Q: What part of the target does the binder cover?

A: The target is an acyl-CoA synthetase from Actinomycetes, perhaps one domain of it. The binder, an antibody Fv, covers a patch near the end of the chain, where a helix, a strand and an acidic loop meet. Oily and charged side chains sit close together there.

Q: Here are the sequences, numbered straight along each chain. The target: MASREVEDAVYTHPDVAEVAVIGTPDDKWIEAITAVVVLREDAAGVTPDGLIAHVKERIAPFKVPKQVVFVDELPRNQSGKLLKRELRATL
The starting antibody, with its heavy (H:) and light (L:) chains: VH: EVQLVESGGGLVQPGGSLRLSCATSGYTFNSYWMHWMRQAPGKGLEWVAGIIIQIDQISHNQRFMDRFTISVDKSTSTAYMQMNSLRAEDTAVYYCARQGLFSRDSSHIAFDVWGQGTLVTVSS VL: DIQMTQSPSSLSASVGDRVTITCRASQDIDNLLNWYQQKPGKAPKLLIYYADNLQSGVPSRFSGSGSGTDYTLTISSLQPEDFATYYCQQGDEFPRTFGQGTKVEIK

Folding the sequences together gives this model.
């Protein structure tokens, strides 16, 4: 629930292709709210701080990710479902 | 070609300090973890510490965290391990190894490329 | 800490034999288990990740299986170059931990 709200705010950035948000109160395997982000192929100049600033304008301050990790792809099965155990094992 | 090259090993007296380096090339340094493992002569492998390079987030084996610290220099694509208060039981070959952050050409839950190791000998 | 126990500690086999090595975790590790090969004087080499995925460039005679706490590495037809020590490693929790190793000797 909380991670979806944060994901939706991150998705408003035009250069974000995919996101998974972890470290919310209901999903605590990492110390801080973290956005794991796949950028669009044509993205240029996107930084963690820039993305965080974008999200700050759109949701409550305590929900804003403390950190952003850029990755090439998110771990999904053949049906497109996010594989949280792989995400947890890699982060 | 992906390469990891450890250096900085050698002979040191008990109580001494040593800084190991892991120079990398052939891949995007920031898209990976860097891990350190060690192997005492004739013994098995032991994980020491790892760092998610993009966010500088370190995971430590508690057995070493008071004496060994790890860091990276992103501008030179190099990882470091500072080893202090060394003891005879720290004698080992030390390896660096990478772990992917969902890179298309990596096995993202495993240590997919290792350096050749650097020997640290702690002896009077 | 998750303890990883391998069996056997060593074995001898002939070229062409089927070899199995087992690895037991002290708790369920949700298939977050990797296998490495190490030849004398060399760094470990990844063989199998995530219990049963073959690493690129690894011969197909190697395979992994298992779930929960019990995992197996199989070499379907042992070759002379497979003389090595094999390690399992769990990726479920920190600290990452390895099995004690299994030395495979060719008769």
């Amino acid at each position: 629930m909380a991670s979806r709200e944060v994901e939706d705010a991150v998705y408003t950035h035009p250069d974000v292709a995919e996101v998974a948000v972890i470290g919310t109160p209901d999903d605590k395997w990492i110390e801080a709210i973290t956005a794991v982000v796949v950028l669009r192929e044509d993205a240029a100049g996107v930084t963690p701080d820039g993305l965080i600033a974008h999200v700050k304008e759109r949701i409550a301050p305590f929900k804003v990710p403390k950190q952003v990790v850029f990755v090439d792809e998110l771990p999904r099965n053949q049906s497109g479902k996010l594989l949280k155990r792989e995400l947890r094992a890699t982060l | 070609e992906v390469q990891l090259v450890e250096s900085g090993g050698g002979l040191v007296q008990p109580g001494g300090s040593l800084r190991l380096s892991c120079a990398t090339s052939g891949y995007t340094f920031n898209s990976y973890w860097m891990h350190w493992m060690r192997q005492a002569p004739g013994k098995g492998l032991e994980w020491v510490a790892g760092i998610i390079i993009q966010i500088d987030q370190i995971s430590h084996n508690q057995r070493f965290m008071d004496r060994f610290t790890i860091s990276v220099d992103k501008s030179t694509s190099t990882a470091y391990m500072q080893m202090n208060s060394l003891r005879a039981e720290d004698t080992a070959v030390y390896y660096c190894a990478r772990q992917g952050l969902f890179s298309r050409d990596s096995s993202h839950i495993a240590f997919d490329v290792w350096g050749q190791g650097t020997l640290v000998t702690v002896s009077s | 800490d998750i303890q990883m126990t391998q069996s056997p500690s060593s074995l001898s086999a002939s070229v062409g034999d089927r070899v199995t090595i087992t690895c037991r975790a002290s708790q369920d590790i949700d298939n977050l288990l990797n296998w490495y090969q190490q030849k004398p004087g060399k760094a470990p080499k990844l063989l199998i990740y995530y219990a049963d995925n073959l690493q690129s460039g690894v011969p197909s005679r190697f395979s992994g299986s298992g779930s929960g706490t019990d995992y197996t590495l199989t070499i379907s037809s042992l070759q002379p170059e497979d003389f090595a020590t094999y390690y399992c490693q769990q990726g479920d929790e920190f600290p990452r931990t390895f099995g004690q190793g299994t030395k495979v000797e060719i008769k």

A: On the target, Gln67 to Phe70 form the strand, Val71 to Pro75 the loop, and Arg85 to Thr90 the helix, with Leu91 just after. Everything said here about structures and outcomes is computed: a structure prediction model's interface score, not an assay, decides each result, so real binding remains unknown.

Q: The first round makes two replacements, H:F102L in CDR-H3 and L:G91L in CDR-L3. Is this variant predicted to bind more tightly than the starting design?

A: H:Phe102 lies against target Val71, Pro75, Leu87 and Thr90, while L:Gly91 only grazes Ala89. Yes, tighter binding is predicted, and both replacements carry forward. H:Leu102 keeps Val71, Pro75 and Thr90, and its backbone hydrogen-bonds to that of Asp72. Leu is still oily, which probably suits this pocket, but the two changes can't be separated.

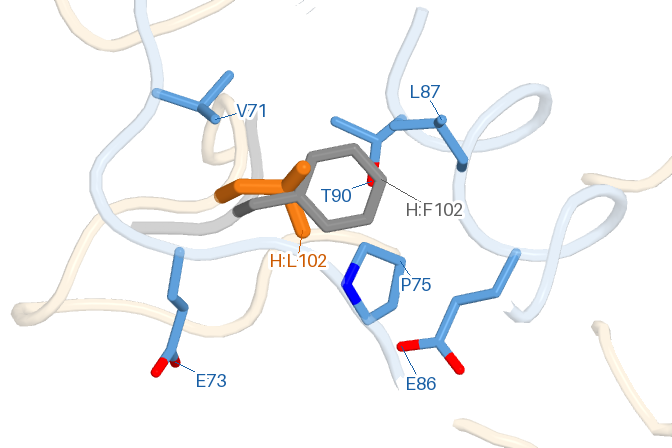
H:F102L near target Val71, Pro75, Leu87 and Thr90, with the old side chain gray, the new one orange and the target blue. Dashes in these pictures mark polar contacts in a single prediction; a bond that most other predictions lack is treated as absent in the text.

Q: Next come H:I52W and H:I55V in CDR-H2, with H:R104P in CDR-H3. How do they alter recognition of the target?

A: H:Ile52 touches Leu91, and H:Ile55 covers Gln67 and Val69. H:Arg104 forms a salt bridge with Asp72, and its backbone hydrogen-bonds there too. Recognition is predicted to worsen greatly, so the working design stays. The model finds no dependable placement for the variant, so there are no new contacts to read. Pro carries no charge to pair with Asp72, a plausible part of the loss.

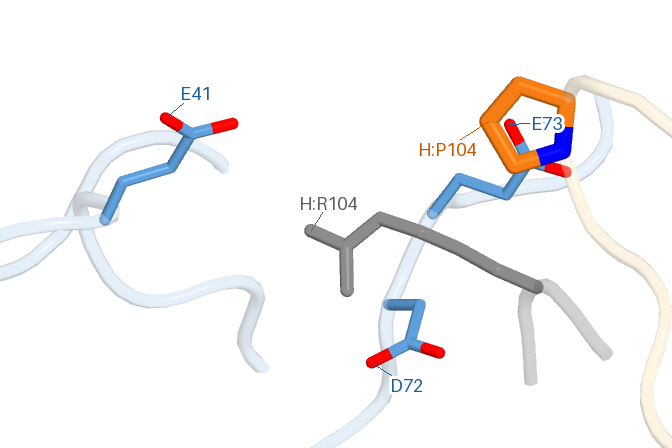
H:R104P laid onto the earlier design's pose, near target Glu41, Asp72 and Glu73.

Q: Now H:I109N in CDR-H3 joins L:L91G in CDR-L3. Is affinity expected to increase?

A: H:Ile109 makes light contact with Glu86, Ala89 and Thr90, and L:Leu91 brushes Ala89. No; a large decrease is expected, and neither replacement is kept. The complex is no longer placed with confidence. Both changes remove oily surface near Ala89, which may matter, though such slight contacts hardly explain so large a fall.

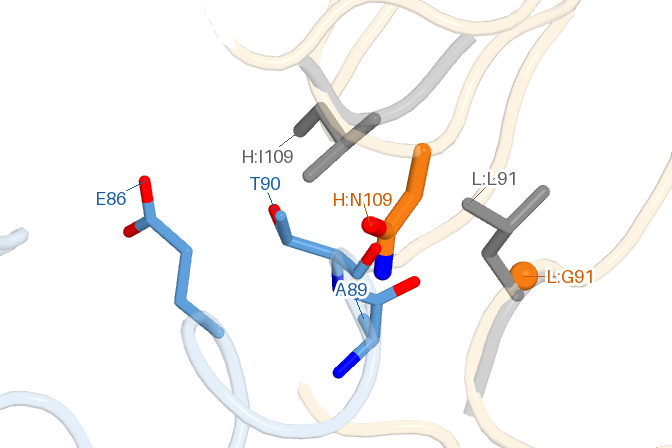
H:I109N and L:L91G laid onto the earlier design's pose, near target Glu86, Ala89 and Thr90.

Q: This round has four replacements: H:I52L in CDR-H2, H:L102F in CDR-H3, L:D30E in CDR-L1 and L:Y50L in CDR-L2. Is the binder likely to become stickier toward the target?

A: H:Ile52 touches Leu91, and H:Leu102 meets Val71, Pro75 and Thr90. L:Asp30 lies along Arg85, and L:Tyr50 hydrogen-bonds to Glu86. Yes, it is predicted to be stickier, and all four join the working design. L:Glu30 now forms a salt bridge with Arg85, a natural pairing of opposite charges. H:Phe102 reaches Glu73, Pro75 and Glu86, whereas L:Leu50 gives up the hydrogen bond. Which change helps most is unresolved.

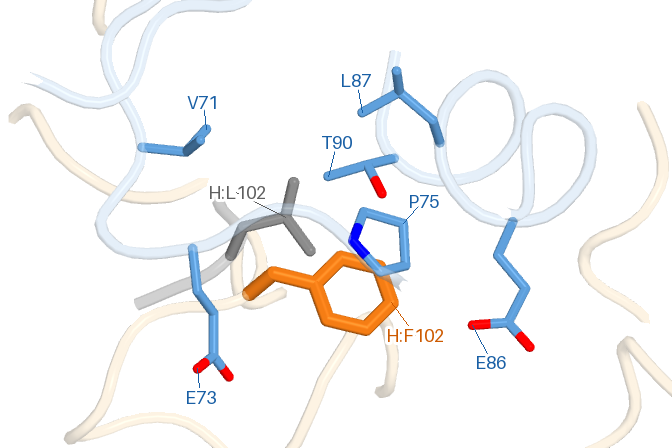
H:L102F near target Val71, Glu73, Pro75, Glu86, Leu87 and Thr90.

Q: The following round combines H:Q57R in CDR-H2, H:L101I in CDR-H3 and L:L91G in CDR-L3. Is it predicted to bind more tightly than the working design?

A: H:Gln57 hydrogen-bonds to the backbone of Leu91, H:Leu101 touches Thr90, and L:Leu91 grazes Ala89. Yes, tighter binding is predicted, and all three are carried forward. H:Arg57 keeps the bond to Leu91's backbone, and H:Ile101 now meets Val71 and Leu91 as well as Thr90. That wider oily contact may contribute. L:Gly91 grazes Ala89 much as Leu did.

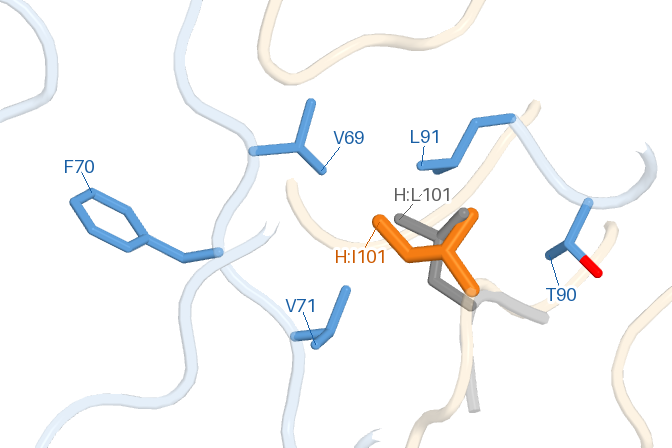
H:L101I near target Val69, Phe70, Val71, Thr90 and Leu91.

Q: Consider H:L52Y in CDR-H2, H:S103E in CDR-H3 and L:L32I in CDR-L1. How does recognition change?

A: H:Leu52 lightly touches Leu91, H:Ser103 sits beside Asp72, and L:Leu32 covers Glu86 and Ala89. Recognition is predicted to worsen greatly, so the working design is unchanged. The binding arrangement becomes uncertain. H:Glu103 would put a negative charge near Asp72 and Glu73, a likely source of repulsion, but the other two changes may share the blame.

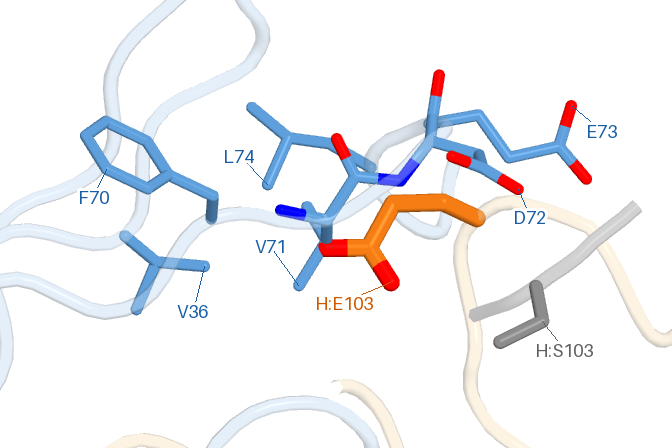
H:S103E laid onto the earlier design's pose, near target Asp72, Glu73 and Leu74.

Q: Four more arrive together: H:W33S in CDR-H1, H:I101S and H:H108N in CDR-H3, and L:E30D in CDR-L1. Is an increase in affinity expected?

A: H:Trp33 lies on Leu91 and hydrogen-bonds to the backbone of Thr90. H:Ile101 covers Val71, Thr90 and Leu91, H:His108 hydrogen-bonds to Glu86, and L:Glu30 pairs with Arg85. No; a large decrease is expected, and nothing is carried forward. H:Ser33 and H:Asn108 lose lasting contact with the target, and H:Ser101 only grazes Thr90. L:Asp30 keeps its salt bridge. Small, polar Ser probably cannot replace the oily cover of Trp and Ile.

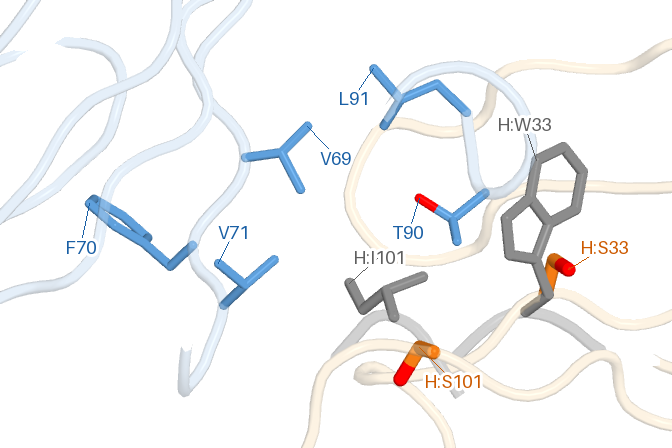
H:W33S and H:I101S near target Val69, Phe70, Val71, Thr90 and Leu91.

Q: What about H:I101A and H:R104S in CDR-H3, with L:G91D in CDR-L3? Is the binder likely to be stickier?

A: H:Ile101 covers Val71, Thr90 and Leu91. H:Arg104 rests on Asp72 and hydrogen-bonds to it through its backbone, while L:Gly91 skims Ala89. No, it is predicted to be much less sticky, and the working design stands. No reliable pose emerges. Ala offers less oily surface than Ile, and Ser lacks Arg's positive charge beside Asp72; either could hurt.

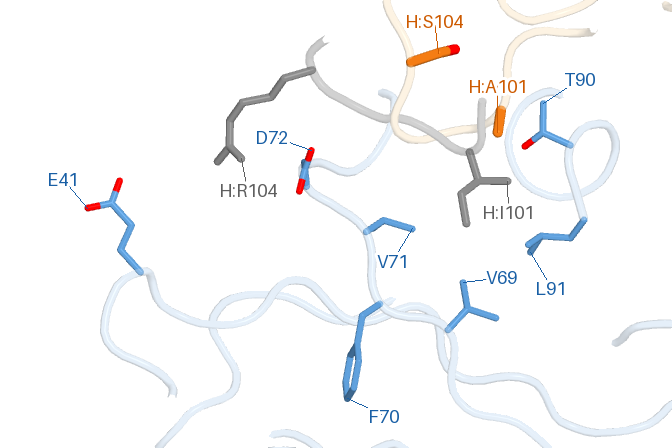
H:I101A and H:R104S near target Val71, Asp72, Thr90 and Leu91.

Q: Now H:F102V and H:S103P in CDR-H3 appear with L:E30D in CDR-L1. Is the variant predicted to bind more tightly?

A: H:Phe102 spans Val71, Glu73, Pro75, Glu86, Leu87 and Thr90, and its backbone bonds to that of Asp72. H:Ser103 lightly touches Asp72, and L:Glu30 pairs with Arg85. No, much weaker binding is predicted, and all three are dropped. H:Val102 reaches only Val71 and Asp72, while H:Pro103 gains Glu73 and Pro75. L:Asp30 stays near Arg85 without the salt bridge. Val is probably too small to span Phe's contacts.

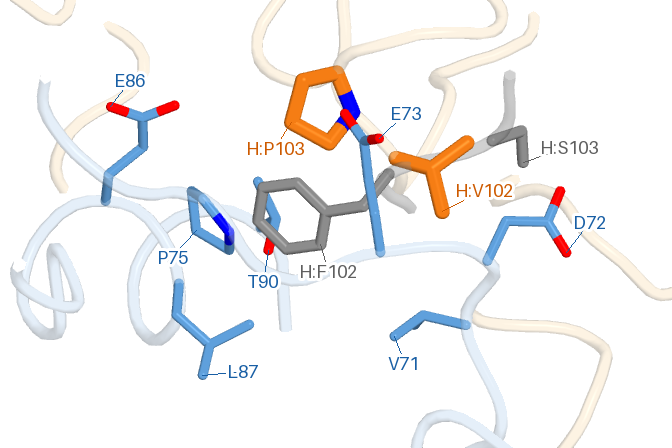
H:F102V and H:S103P near target Val71, Asp72, Glu73, Pro75, Glu86, Leu87 and Thr90.

Q: Take H:I53T in CDR-H2, H:F102L in CDR-H3 and L:E30D in CDR-L1. How is recognition affected?

A: H:Ile53 has no lasting target contact. H:Phe102 has the broad contacts just described, and L:Glu30 pairs with Arg85. Recognition is predicted to be about unchanged, so the working design keeps its own residues. H:Leu102 retains Val71, Pro75 and Thr90, with backbone bonds to Asp72 and Glu73. L:Asp30 loses its salt bridge, but L:Asp28 forms one with Arg85. That substitute charge pairing may help offset the loss.

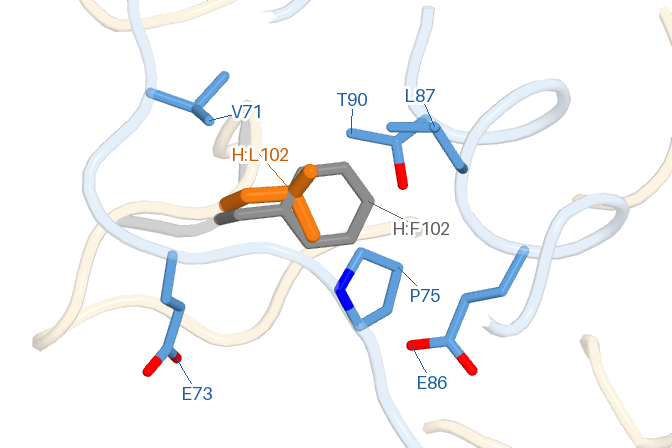
H:F102L near target Val71, Glu73, Pro75, Glu86, Leu87 and Thr90.

Q: H:Q54M in CDR-H2 now comes with H:I109R in CDR-H3. Is affinity expected to rise?

A: H:Gln54 covers Val69 and Phe70 and hydrogen-bonds to Phe70's backbone. H:Ile109 lies on Ala89 and Thr90. No; a large decrease is expected, and both are rejected. H:Arg109 gains a salt bridge with Glu86 and a hydrogen bond to Thr90, yet H:Met54 keeps only Val69. Losing Gln's polar link to the strand may be costly, though the contacts don't settle which change does the damage.

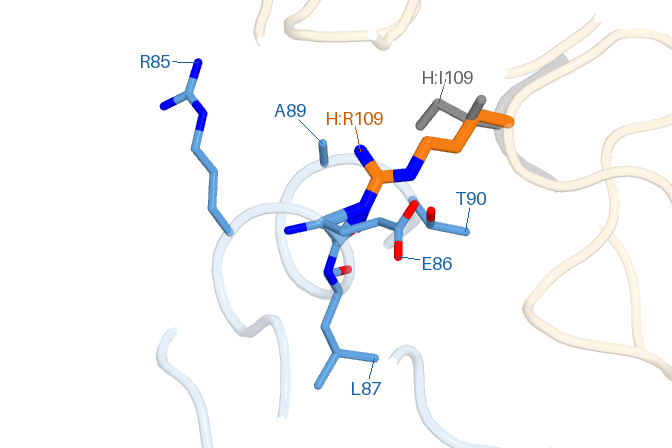
H:I109R near target Arg85, Glu86, Leu87, Ala89 and Thr90.

Q: With H:I55E in CDR-H2 and L:L32P in CDR-L1, is the binder likely to be stickier?

A: H:Ile55 lies over Gln67 and Val69, and L:Leu32 covers Glu86 and Ala89. No, it is predicted to be far less sticky, and the working design remains. The model loses confidence in the complex. A charged Glu is probably a poor match for Val69, but the effect of L:Pro32 can't be separated from it.

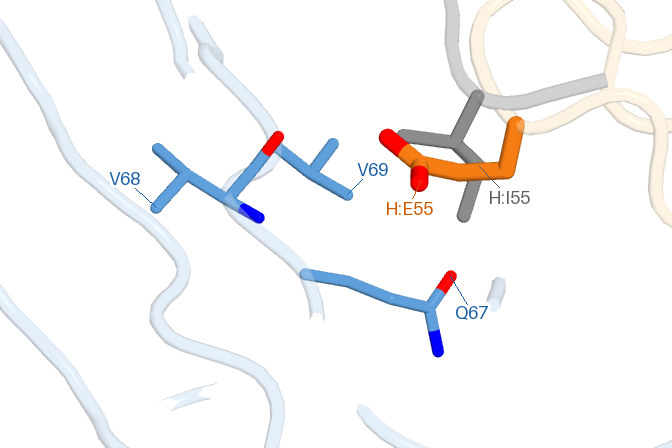
H:I55E near target Gln67, Val68 and Val69.

Q: Next, H:L52Y in CDR-H2, L:L50Q in CDR-L2 and L:G91S in CDR-L3 are tried together. Is tighter binding predicted?

A: All three old residues touch the target lightly: H:Leu52 at Leu91, L:Leu50 at Glu86 and L:Gly91 at Ala89. No, far weaker binding is predicted, and none is retained. The pose cannot be trusted, so new contacts are unavailable. Tyr is much bulkier than Leu and may crowd the site near Leu91, but contacts this light don't explain the size of the drop.

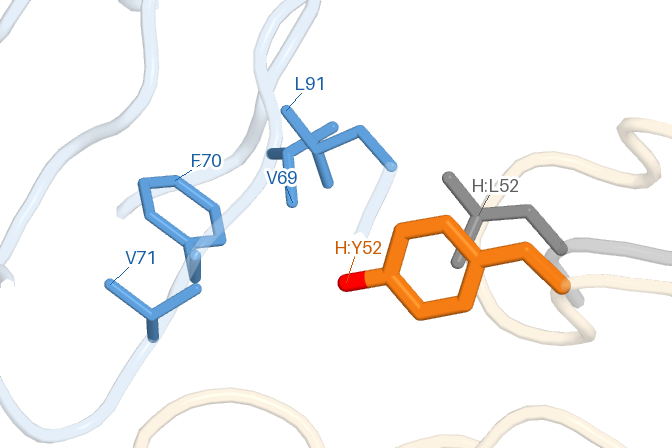
H:L52Y near target Val69, Phe70, Val71 and Leu91.

Q: How do H:Q54V, H:I55D and H:R57Y in CDR-H2, plus H:F102M in CDR-H3, alter recognition?

A: H:Gln54 holds Phe70's backbone, H:Ile55 covers Gln67 and Val69, H:Arg57 bonds to Leu91's backbone, and H:Phe102 spans the loop and helix. Recognition is predicted to worsen greatly, and the working design is kept. No dependable arrangement survives. Val cannot supply Gln's side-chain hydrogen bond, and Asp brings charge to an oily spot. With four changes, their shares remain unknown.

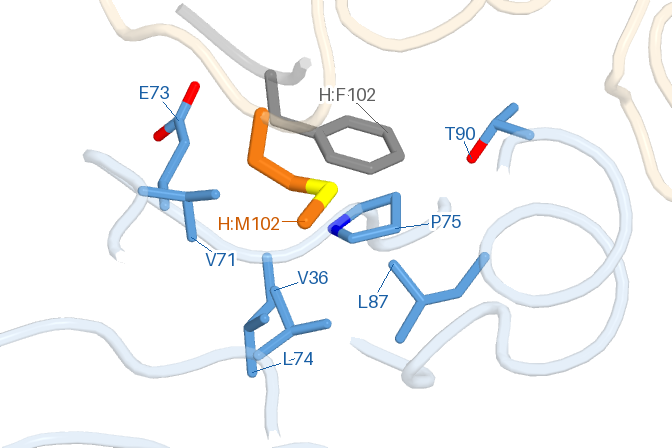
H:F102M near target Val71, Glu73, Leu74, Pro75, Leu87 and Thr90.

Q: Another set has H:L52I in CDR-H2, H:G100D and H:F102I in CDR-H3, and L:E30T in CDR-L1. Is an affinity gain expected?

A: H:Leu52 and H:Gly100 make slight contact with Leu91 and Thr90 respectively. H:Phe102 has its broad footprint, and L:Glu30 pairs with Arg85. No; a large decrease is expected, and all four are discarded. The predicted placement is unreliable. Thr has no charge for Arg85, one plausible loss among several.

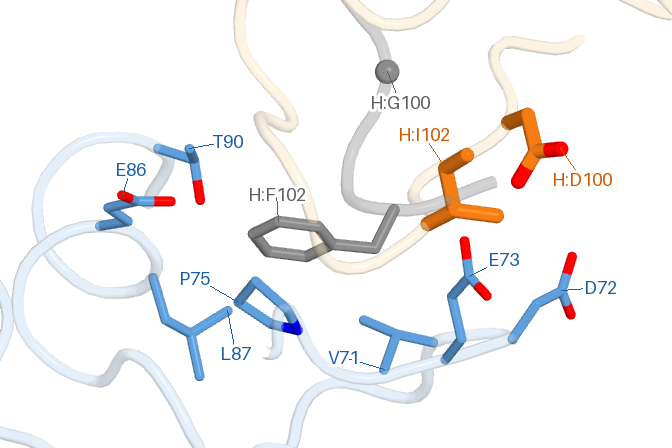
H:F102I and H:G100D near target Val71, Asp72, Glu73, Pro75, Glu86, Leu87 and Thr90.

Q: Are H:F102R in CDR-H3, L:I29W in CDR-L1 and L:G91Y in CDR-L3 likely to make the binder stickier?

A: H:Phe102 spans the loop and helix, L:Ile29 grazes Arg85, and L:Gly91 grazes Ala89. No, it is predicted to be much less sticky, and the working design holds. H:Arg102 only skims Asp72, Glu73 and Thr90, although L:Tyr91 gains firmer contact with Ala89. Arg's positive charge apparently doesn't make up for Phe's lost oily contacts, even beside acidic residues.

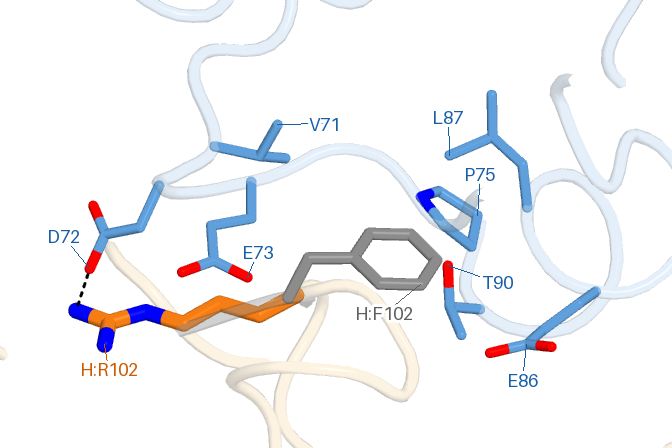
H:F102R near target Val71, Asp72, Glu73, Pro75, Glu86, Leu87 and Thr90.

Q: H:I109N in CDR-H3 returns, this time alone. Is it predicted to bind more tightly than the working design?

A: H:Ile109 lies on Ala89 and Thr90. Yes, tighter binding is predicted, and the replacement is carried forward. H:Asn109 hydrogen-bonds to Thr90 and stays against it, a sensible polar match. The credit belongs to this replacement, but only in this setting: it fell badly earlier alongside L:L91G, in a different working design. The contacts don't explain that reversal.

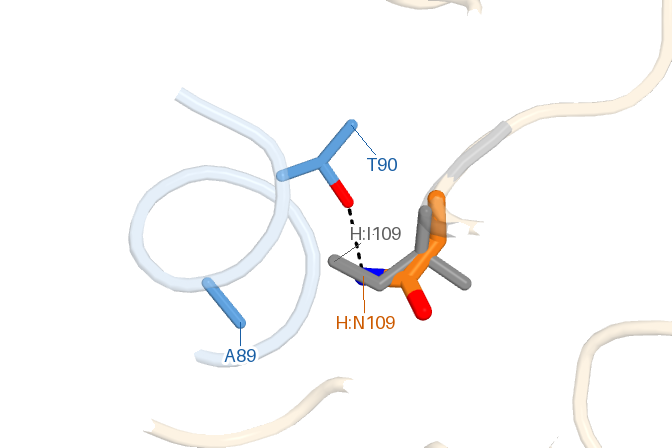
H:I109N near target Ala89 and Thr90.

Q: Which design ends up best?

A: The one just reached, predicted to bind far more tightly than the start. It differs by H:I52L, H:Q57R, H:L101I, H:I109N, L:D30E and L:Y50L. Its sequence: VH: EVQLVESGGGLVQPGGSLRLSCATSGYTFNSYWMHWMRQAPGKGLEWVAGILIQIDRISHNQRFMDRFTISVDKSTSTAYMQMNSLRAEDTAVYYCARQGIFSRDSSHNAFDVWGQGTLVTVSS VL: DIQMTQSPSSLSASVGDRVTITCRASQDIENLLNWYQQKPGKAPKLLIYLADNLQSGVPSRFSGSGSGTDYTLTISSLQPEDFATYYCQQGDEFPRTFGQGTKVEIK

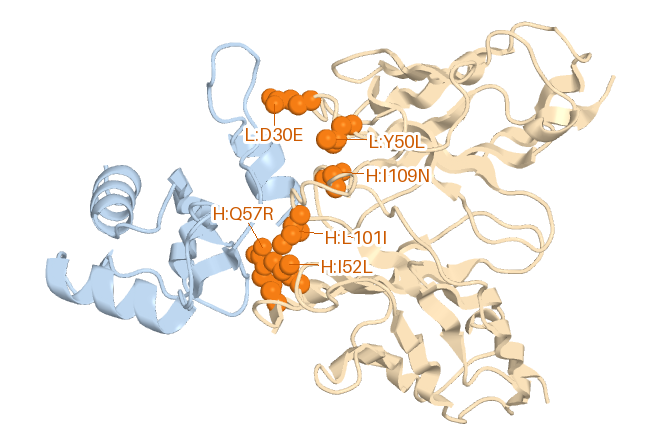
The whole final complex, with the target pale blue, the binder pale orange and the side chains that differ from the start as orange spheres.

Q: So what does this target want from a binder?

A: The predictions favor an oily heavy-chain core. H:Trp33 and H:Ile101 cover the area around Leu91, and H:Ile55 covers Val69; Ser at 33, Ser or Ala at 101, and Glu or Asp at 55 appear only in failed combinations. H:102 favors Phe or Leu, which score about alike in one mixed round. Val, Ile, Met and Arg there all accompany large losses, so oiliness alone is not enough.

Around that core, polar groups need partners. H:Gln54 and H:Arg57 reach the backbones of Phe70 and Leu91, H:Arg104 suits acidic Asp72, and H:Asn109 suits Thr90 in the final setting. On the light chain, an acid at L:30 suits Arg85: Glu is in the best design, and Asp is tolerated in one mixed round. L:Leu32 is worth keeping, since Ile and Pro appear only in failures.

The predictions advise against Trp or Tyr at H:52, where Leu is favored, and against added negative charge at H:103 near the acidic loop. Most of these warnings come from combined replacements, so they are cautions rather than verdicts on single residues. Only H:I109N is isolated, and even its effect depends on its surroundings.